# A nanobody against a Haemophilus Fic/DOC family protein

The only cysteine in the target sequence, from a Haemophilus Fic/DOC family protein, lies in a loop at a site otherwise formed largely by tyrosine-rich helices. The binder is a nanobody of 117 residues.

Target: MREDYQLFETQIFNKYFYPNNTLKNKLSIQDKSKLLQYEDMIVSLKMPTRPKLQSFSLQEIQLLHYHLFNEIYEWAGKIRDYQTMRGKNAIFCAPKYIYSYYNKTITKRLENLIFPIKENFIYQAAYFINEFNVIHPFLDGNGRITRLFLQDLVEKNGNSIDLTKVNKDSWYMAMAHGFDTDLSLLEREIESLII

Starting design: QVQLAESGGGLVQPGGSLRLSCSASGGTSPRRFDGWYRQAPGKQRELVASIEGFPRGITNYADSVKGRFTISRDNVEKRVYLEMNNLKPEDTAVYYCNAVTLMGEYWGQGTQVTVSS

All structures and outcomes here are model predictions, and none has been tested by experiment. Numbering runs sequentially along each chain and follows no antibody scheme. Each step makes substitutions in the working design, the best binder so far, and is compared with it.

## CDR2 and the target's helices

Step 1 puts tyrosine in place of Phe54 and valine in place of Ile58, both in CDR2. The starting design has no reliable pose, so neither old residue has known contacts. If the binder takes on this pair, its engagement with the target will likely be about the same. The variant cannot be placed with confidence either, and the starting design is kept.

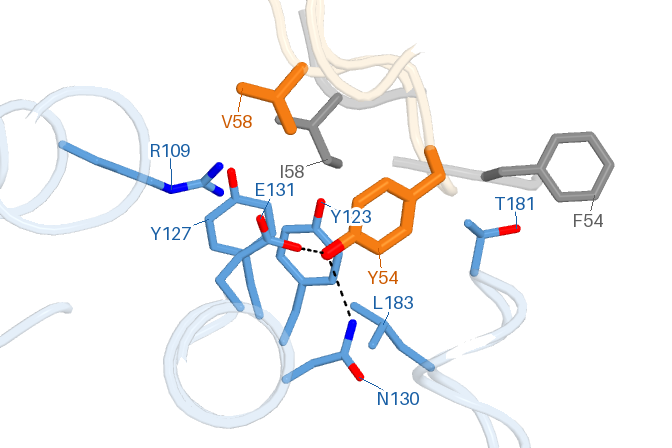
Tyrosine in place of Phe54 and valine in place of Ile58 with target Arg109, Tyr127 and Glu131, showing old side chains in gray, new ones in orange and target residues in blue. Each close-up shows one of several predicted models, with close polar atoms joined by dashes; the text counts only contacts that most of the models share.

Step 2 again puts tyrosine in place of Phe54, now with leucine in place of Arg56 and tyrosine in place of Ile58, all still without assignable contacts. Predicted affinity is greatly improved, and this becomes the working design. A defined pose appears, in which Tyr54 lies against target Tyr127, Glu131, Thr181 and Leu183 and hydrogen-bonds to target Asn130 and Glu131. Leu56 rests on target Tyr123, while Tyr58 grazes target Arg109. Tyr54 did not suffice in step 1, so the gain probably needs Leu56, Tyr58 or both.

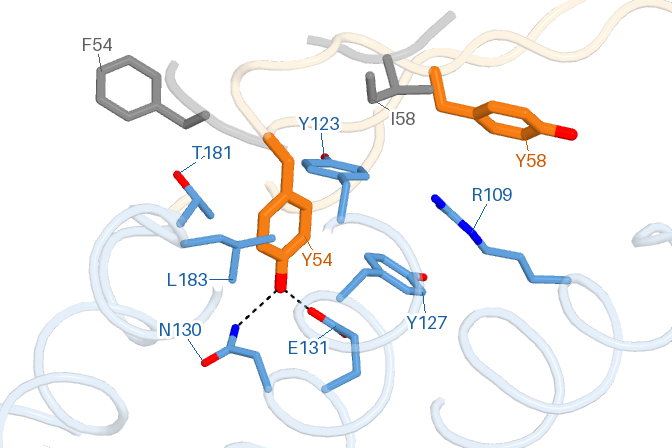
Tyrosine in place of both Phe54 and Ile58, with target Arg109, Tyr127, Asn130 and Glu131.

## The CDR2 and CDR3 contacts with target tyrosines

Step 3 puts phenylalanine in place of Leu56, which lies on target Tyr123, and threonine in place of CDR3's Val100, which lies on target Tyr101 and Lys104. Against the working design, the variant's predicted binding is worse. Phe56 still meets target Tyr123, and Thr100 hydrogen-bonds to target Lys104 but leaves target Tyr101. In CDR1, Arg32 loses its bonds to the backbone of target Gly178 and Phe179, and Phe33 leaves target Tyr127, suggesting that the loops sit less well.

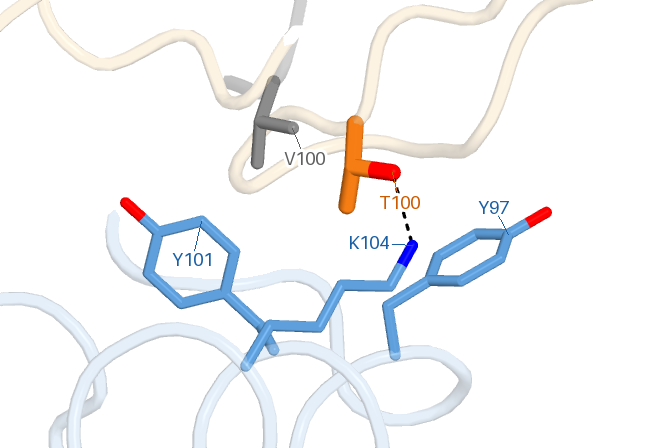
Threonine in place of Val100, with target Tyr97, Tyr101 and Lys104.

Step 4 repeats threonine in place of Val100, with glycine in place of Leu56, starting from the same contacts. Engagement will likely be preserved, and the working design stays. Gly56 makes no lasting contact, while Thr100 lies against target Tyr97 and Tyr101 and hydrogen-bonds to target Lys104. Since the two variants differ only at position 56, a bulky ring there appears more costly than no side chain.

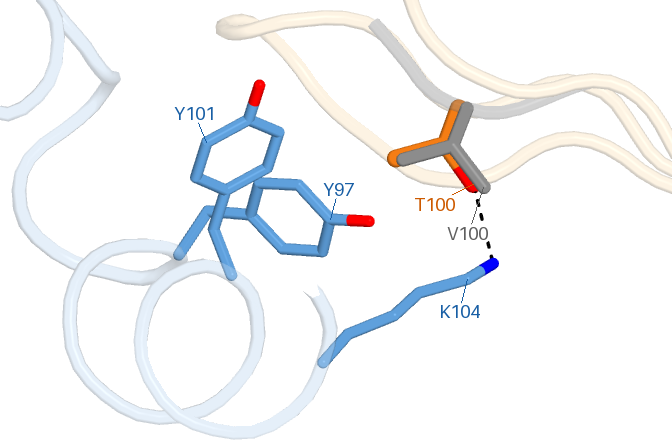
Threonine in place of Val100 in the Gly56 variant, with target Tyr97, Tyr101 and Lys104.

Step 5 puts tyrosine in place of Phe33, which touches target Thr105 and Tyr127, and glutamate in place of Tyr54, which occupies the patch around target Tyr127 and Glu131. Predicted affinity is severely compromised, and no reliable pose remains. Glu54 would remove a ring and bring negative charge toward target Glu131, a plausible cause, although Tyr33 may contribute.

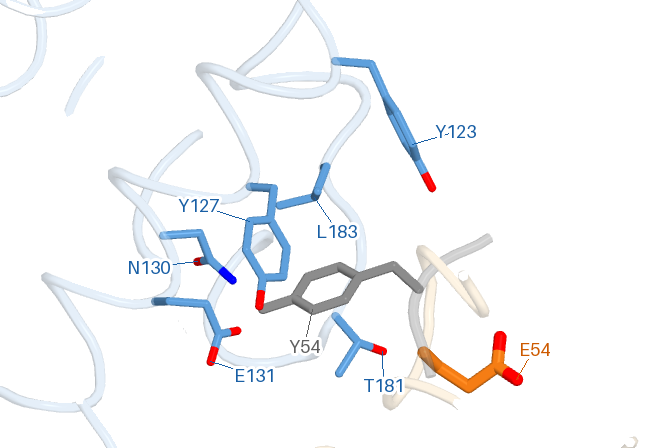
Glutamate in place of Tyr54, with target Tyr127, Asn130, Glu131 and Leu183.

## The cysteine loop and the surface around target Glu131

Step 6 puts glutamine in place of Met103, a CDR3 residue resting on target Ala94. The variant's modelled binding is roughly equivalent, and it is not adopted. Gln103 hydrogen-bonds to target Gln83 and the backbone of target Phe92, but Arg32 loses its bond to target Gly178 and Tyr54 no longer packs against target Glu131. These gains and losses may cancel.

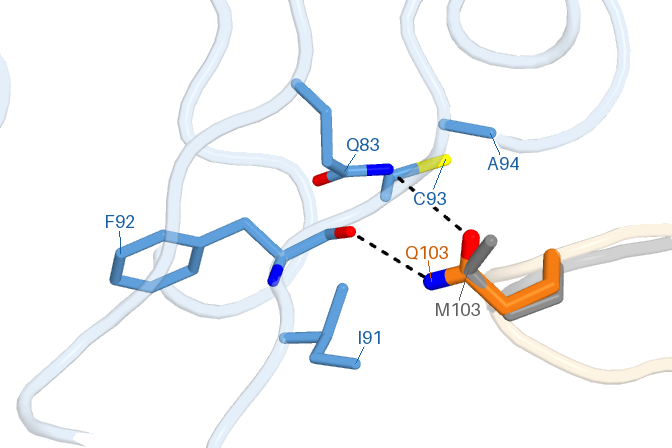
Glutamine in place of Met103, with target Gln83, Phe92 and Ala94.

Step 7 puts tyrosine in place of Arg32 and lysine in place of Tyr54. Arg32 forms a salt bridge with target Glu131 and hydrogen-bonds to target Tyr101 and the backbone of target Gly178 and Phe179, while Tyr54 covers target Tyr127 and also bonds to target Glu131. Engagement will likely be badly impaired. The binder has no dependable pose, presumably because two well-connected residues go at once. Placing a positive charge at position 54 does not compensate.

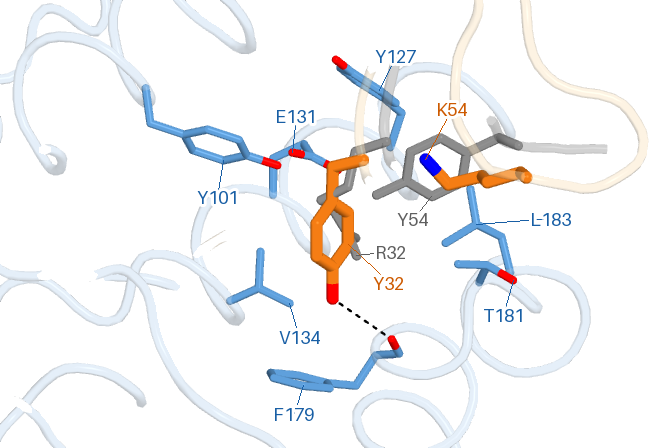
Lysine in place of Tyr54 and tyrosine in place of Arg32, with target Tyr101, Tyr127 and Glu131.

Step 8 puts isoleucine in place of Phe33, whose ring touches target Thr105 and Tyr127. Predicted affinity is compromised. Ile33 meets target Lys104 and Thr105 but not Tyr127. Arg32 lets go of target Tyr101 and Glu131, and the binder's Arg31 takes over the salt bridge. The smaller, branched side chain seems to let CDR1 settle less favorably.

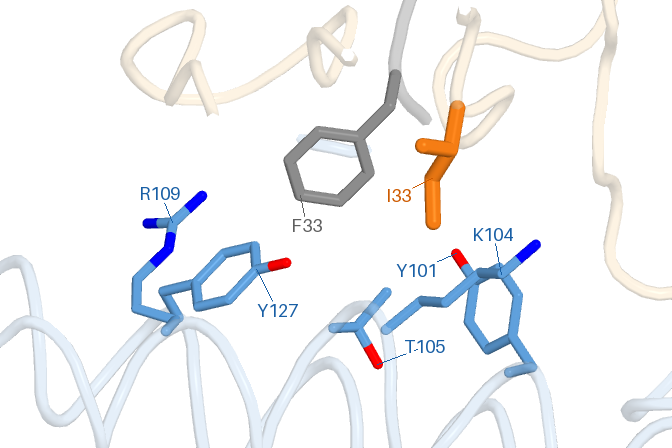
Isoleucine in place of Phe33, with target Lys104, Thr105 and Tyr127.

Step 9 puts glycine in place of Pro55, a CDR2 residue that only brushes target Thr181. Predicted binding is better, and Gly55 is carried forward. It lightly touches target Tyr123 and Thr181, and Leu102 gains contact with target Phe92, yet Arg32 loses its bonds to target Tyr101, Glu131 and Gly178. The contacts do not explain the gain. Glycine may allow a backbone shape that proline forbids.

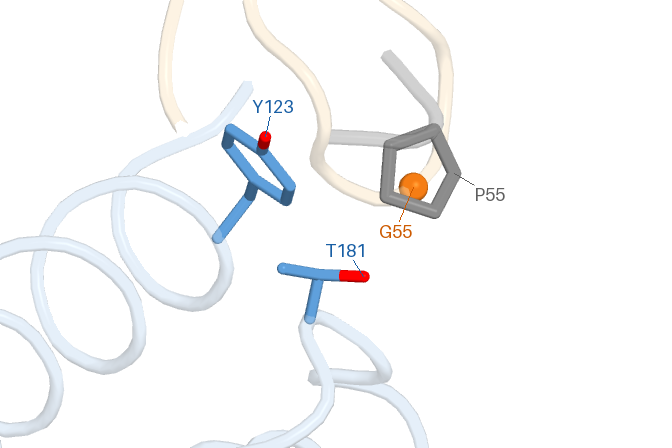
Glycine in place of Pro55, with target Tyr123 and Thr181.

## CDR2 between target Arg109 and Leu183

Step 10 puts tryptophan in place of Glu52 and methionine in place of Tyr54. Glu52 forms a salt bridge with target Arg109 and hydrogen-bonds to target Tyr123, while Tyr54 lies against target Tyr127, Glu131, Thr181 and Leu183. Engagement will likely be much weaker. No pose can be assigned confidently, perhaps because a charge pair and a well-seated ring disappear together.

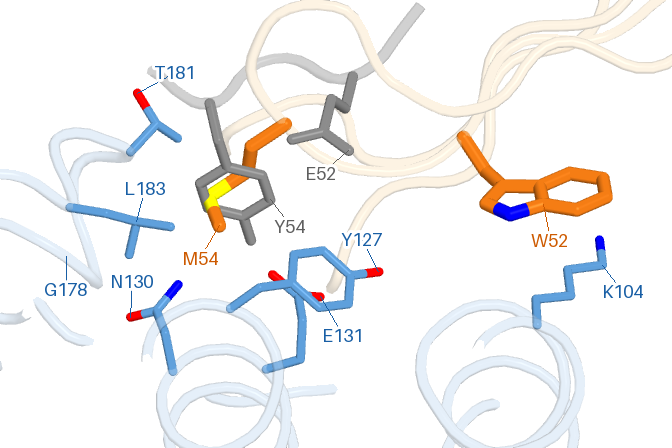
Methionine in place of Tyr54 and tryptophan in place of Glu52, with target Tyr127, Glu131 and Leu183.

Step 11 puts phenylalanine in place of Tyr54, removing the hydroxyl from a residue that hydrogen-bonds to target Glu131. Predicted affinity is essentially unaltered, and Tyr54 stays. Phe54 lies against target Tyr127 and Thr181, Arg32 regains target Tyr101 and Glu131, and Gly55 makes a backbone hydrogen bond with target Thr181. The ring therefore appears to matter more than its hydroxyl.

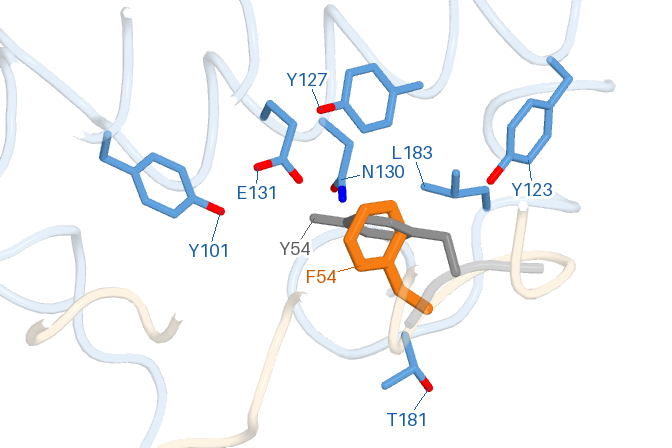
Phenylalanine in place of Tyr54, with target Tyr127, Glu131 and Thr181.

Step 12 puts tryptophan in place of Glu52 alone, altering the partner of target Arg109 and Tyr123. The variant's computed binding is worse. The pose shifts, with Trp52 against target Thr105, Tyr127 and Glu131, and Arg32 leaving target Tyr101 and Phe179. The added bulk apparently cannot repay the lost salt bridge. The drop is smaller than in step 10, which suggests that Met54 does harm of its own there.

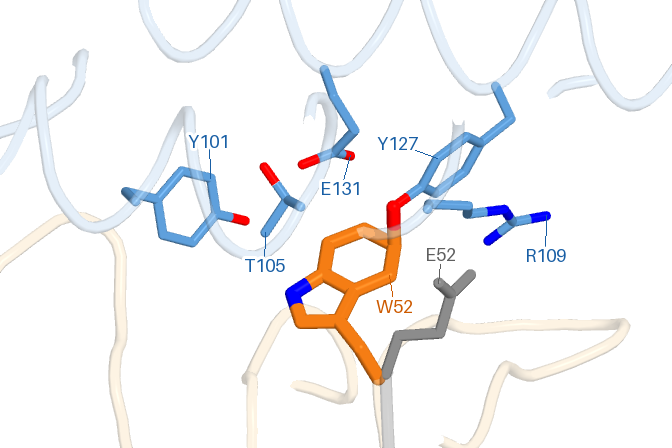
Tryptophan in place of Glu52, with the old binder laid onto the new pose and target Thr105, Arg109, Tyr127 and Glu131 drawn.

## CDR1 and CDR3 around target Tyr101

Step 13 puts valine in place of Arg32, serine in place of Leu102 and isoleucine in place of Glu105. Arg32 touches target Tyr101, Val134, Phe179 and Thr181; Leu102 touches target Phe92, Cys93, Tyr101 and Val134; and Glu105 pairs with target Lys104. Engagement will likely be impaired. Val32 reaches only target Tyr101 and Thr105, and Ile105 has no steady partner. Ser102 keeps a backbone bond to target Ala94 but loses target Phe92 and Val134. Reduced packing and the missing salt bridge could each contribute.

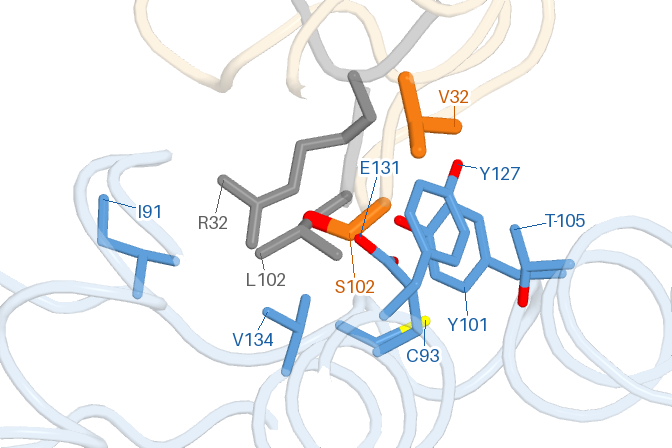
Serine in place of Leu102 and valine in place of Arg32, with target Cys93, Tyr101 and Val134.

Step 14 combines isoleucine in place of Phe33, which touches target Thr105 and Tyr127, with glutamine in place of Met103, which touches target Ile91 and Ala94. Predicted affinity is improved, and both are carried forward. Ile33 only grazes target Thr105, while Gln103 bonds to target Gln83 and the backbone of target Phe92. Arg32 recovers target Tyr101 and Glu131. Neither substitution helped singly before Gly55 was present, so the benefit may depend on their pairing, on Gly55 or on both.

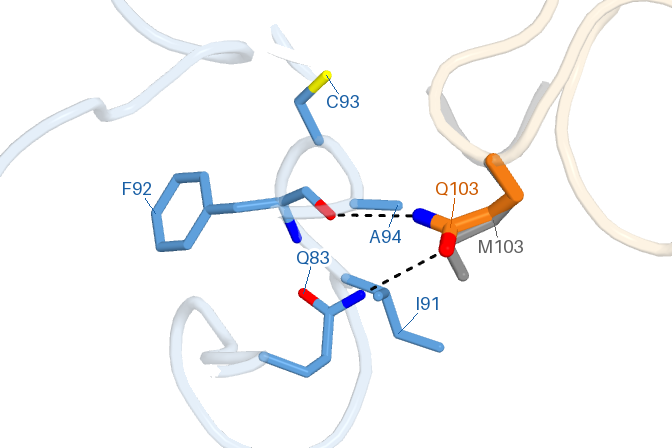
Glutamine in place of Met103 in the Ile33 variant, with target Gln83, Ile91, Phe92 and Ala94.

Step 15 puts phenylalanine in place of Ser29, a CDR1 residue with no steady target contact, and aspartate in place of Thr101, a CDR3 residue that skims target Tyr101. Modelled binding is better, and the pair joins the working design. Phe29 stays clear of the target and Asp101 makes the same faint contact, so the interface offers no explanation. An effect on loop shape is possible.

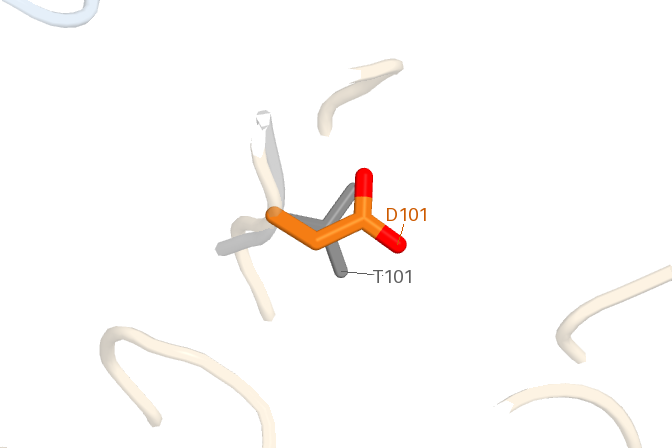
Aspartate in place of Thr101, with no target residue close enough to be drawn.

## CDR1 near target Thr181

Step 16 puts isoleucine in place of Pro30 in CDR1 and methionine in place of Gly53 in CDR2, neither of which has a lasting target contact. Engagement will likely be greatly impaired. Ile30 brushes target Thr181 and Met53 finds no partner, while Tyr58 trades target Asn120 and Tyr123 for target Arg109. Proline and glycine both strongly influence backbone shape, so replacing them may distort the loops.

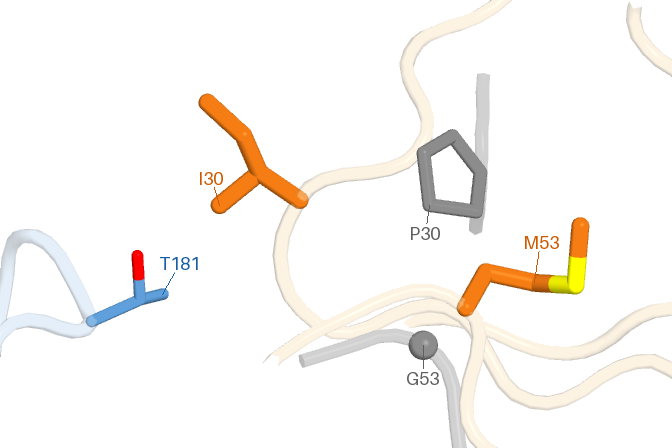
Isoleucine in place of Pro30 and methionine in place of Gly53, with the old binder laid onto the new pose and target Thr181 drawn.

Step 17 pairs isoleucine in place of Pro30 with methionine in place of Asp34, another CDR1 residue without a steady target contact. Predicted affinity is compromised. Ile30 again brushes target Thr181, and Met34 makes no stable contact. Arg32 gives up target Tyr101 and Glu131, and Arg31 takes the salt bridge, a rearrangement resembling that of step 8.

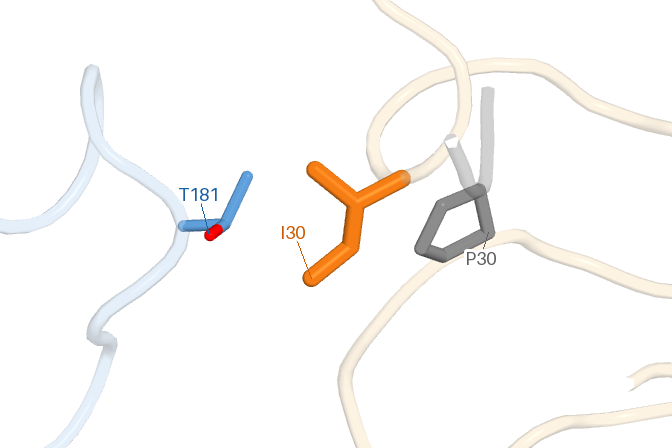
Isoleucine in place of Pro30 in the Met34 variant, with target Thr181.

Step 18 pairs isoleucine in place of Pro30 with asparagine in place of Thr28, which likewise has no steady target contact. Computed binding is far worse. Ile30 packs against target Thr181, Asn28 has no partner, and Arg31 again displaces Arg32 at target Glu131. All three Ile30 variants fare poorly, suggesting that Pro30 holds CDR1 in a useful shape, although the substitution is never made alone.

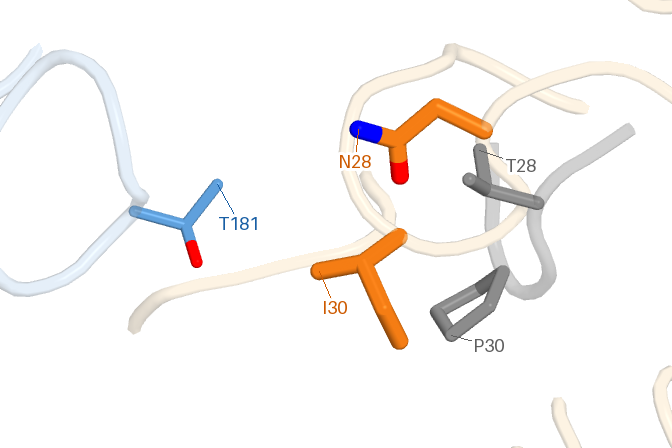
Isoleucine in place of Pro30 and asparagine in place of Thr28, with target Thr181.

## The complete interface

The best design is that of step 15, which has a confident pose and far better predicted binding than the start. It carries Phe29, Ile33, Tyr54, Gly55, Leu56, Tyr58, Asp101 and Gln103.

Final design: QVQLAESGGGLVQPGGSLRLSCSASGGTFPRRIDGWYRQAPGKQRELVASIEGYGLGYTNYADSVKGRFTISRDNVEKRVYLEMNNLKPEDTAVYYCNAVDLQGEYWGQGTQVTVSS

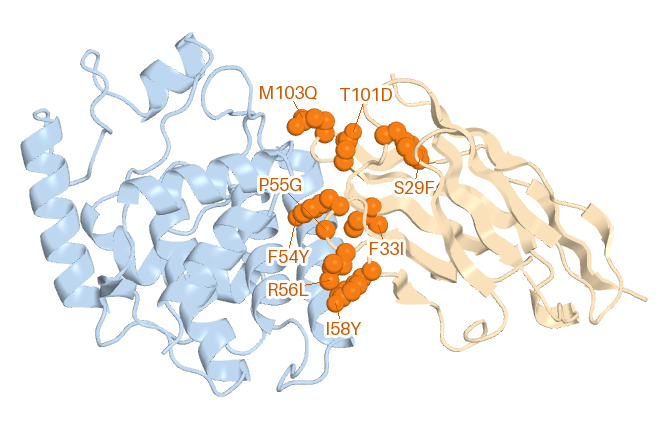
The whole final complex, with the target in pale blue, the binder in pale orange and side chains that differ from the start as orange spheres.

The predictions favor an aromatic ring at binder position 54, tyrosine or phenylalanine, against target Tyr127 and Thr181, with a flexible glycine at 55. In the best design, Leu56 and Tyr58 cover target Tyr123, and Tyr58 also bonds to target Asn120. Three salt bridges match the target's charges: binder Arg32 with target Glu131, binder Glu52 with target Arg109, and binder Glu105 with target Lys104.

In CDR3, the models favor a compact residue at 100 against target Tyr101 and Lys104, and a hydrophobic leucine at 102 against target Cys93, Tyr101 and Val134. An amide at 103 suits target Gln83 and the Phe92 backbone, though it helps only in the design that also has Ile33 and Gly55. Binder Asn60 and Asn98 add hydrogen bonds to target Asn112 and Lys104, respectively, but are never varied.

The predictions argue against tryptophan at binder position 52. On the evidence of combined substitutions, they also disfavor non-aromatic residues at 54, phenylalanine at 56, and replacing Arg32, Pro30 or Gly53. The last two make no steady contact with the target, but may keep the contacting loops in position.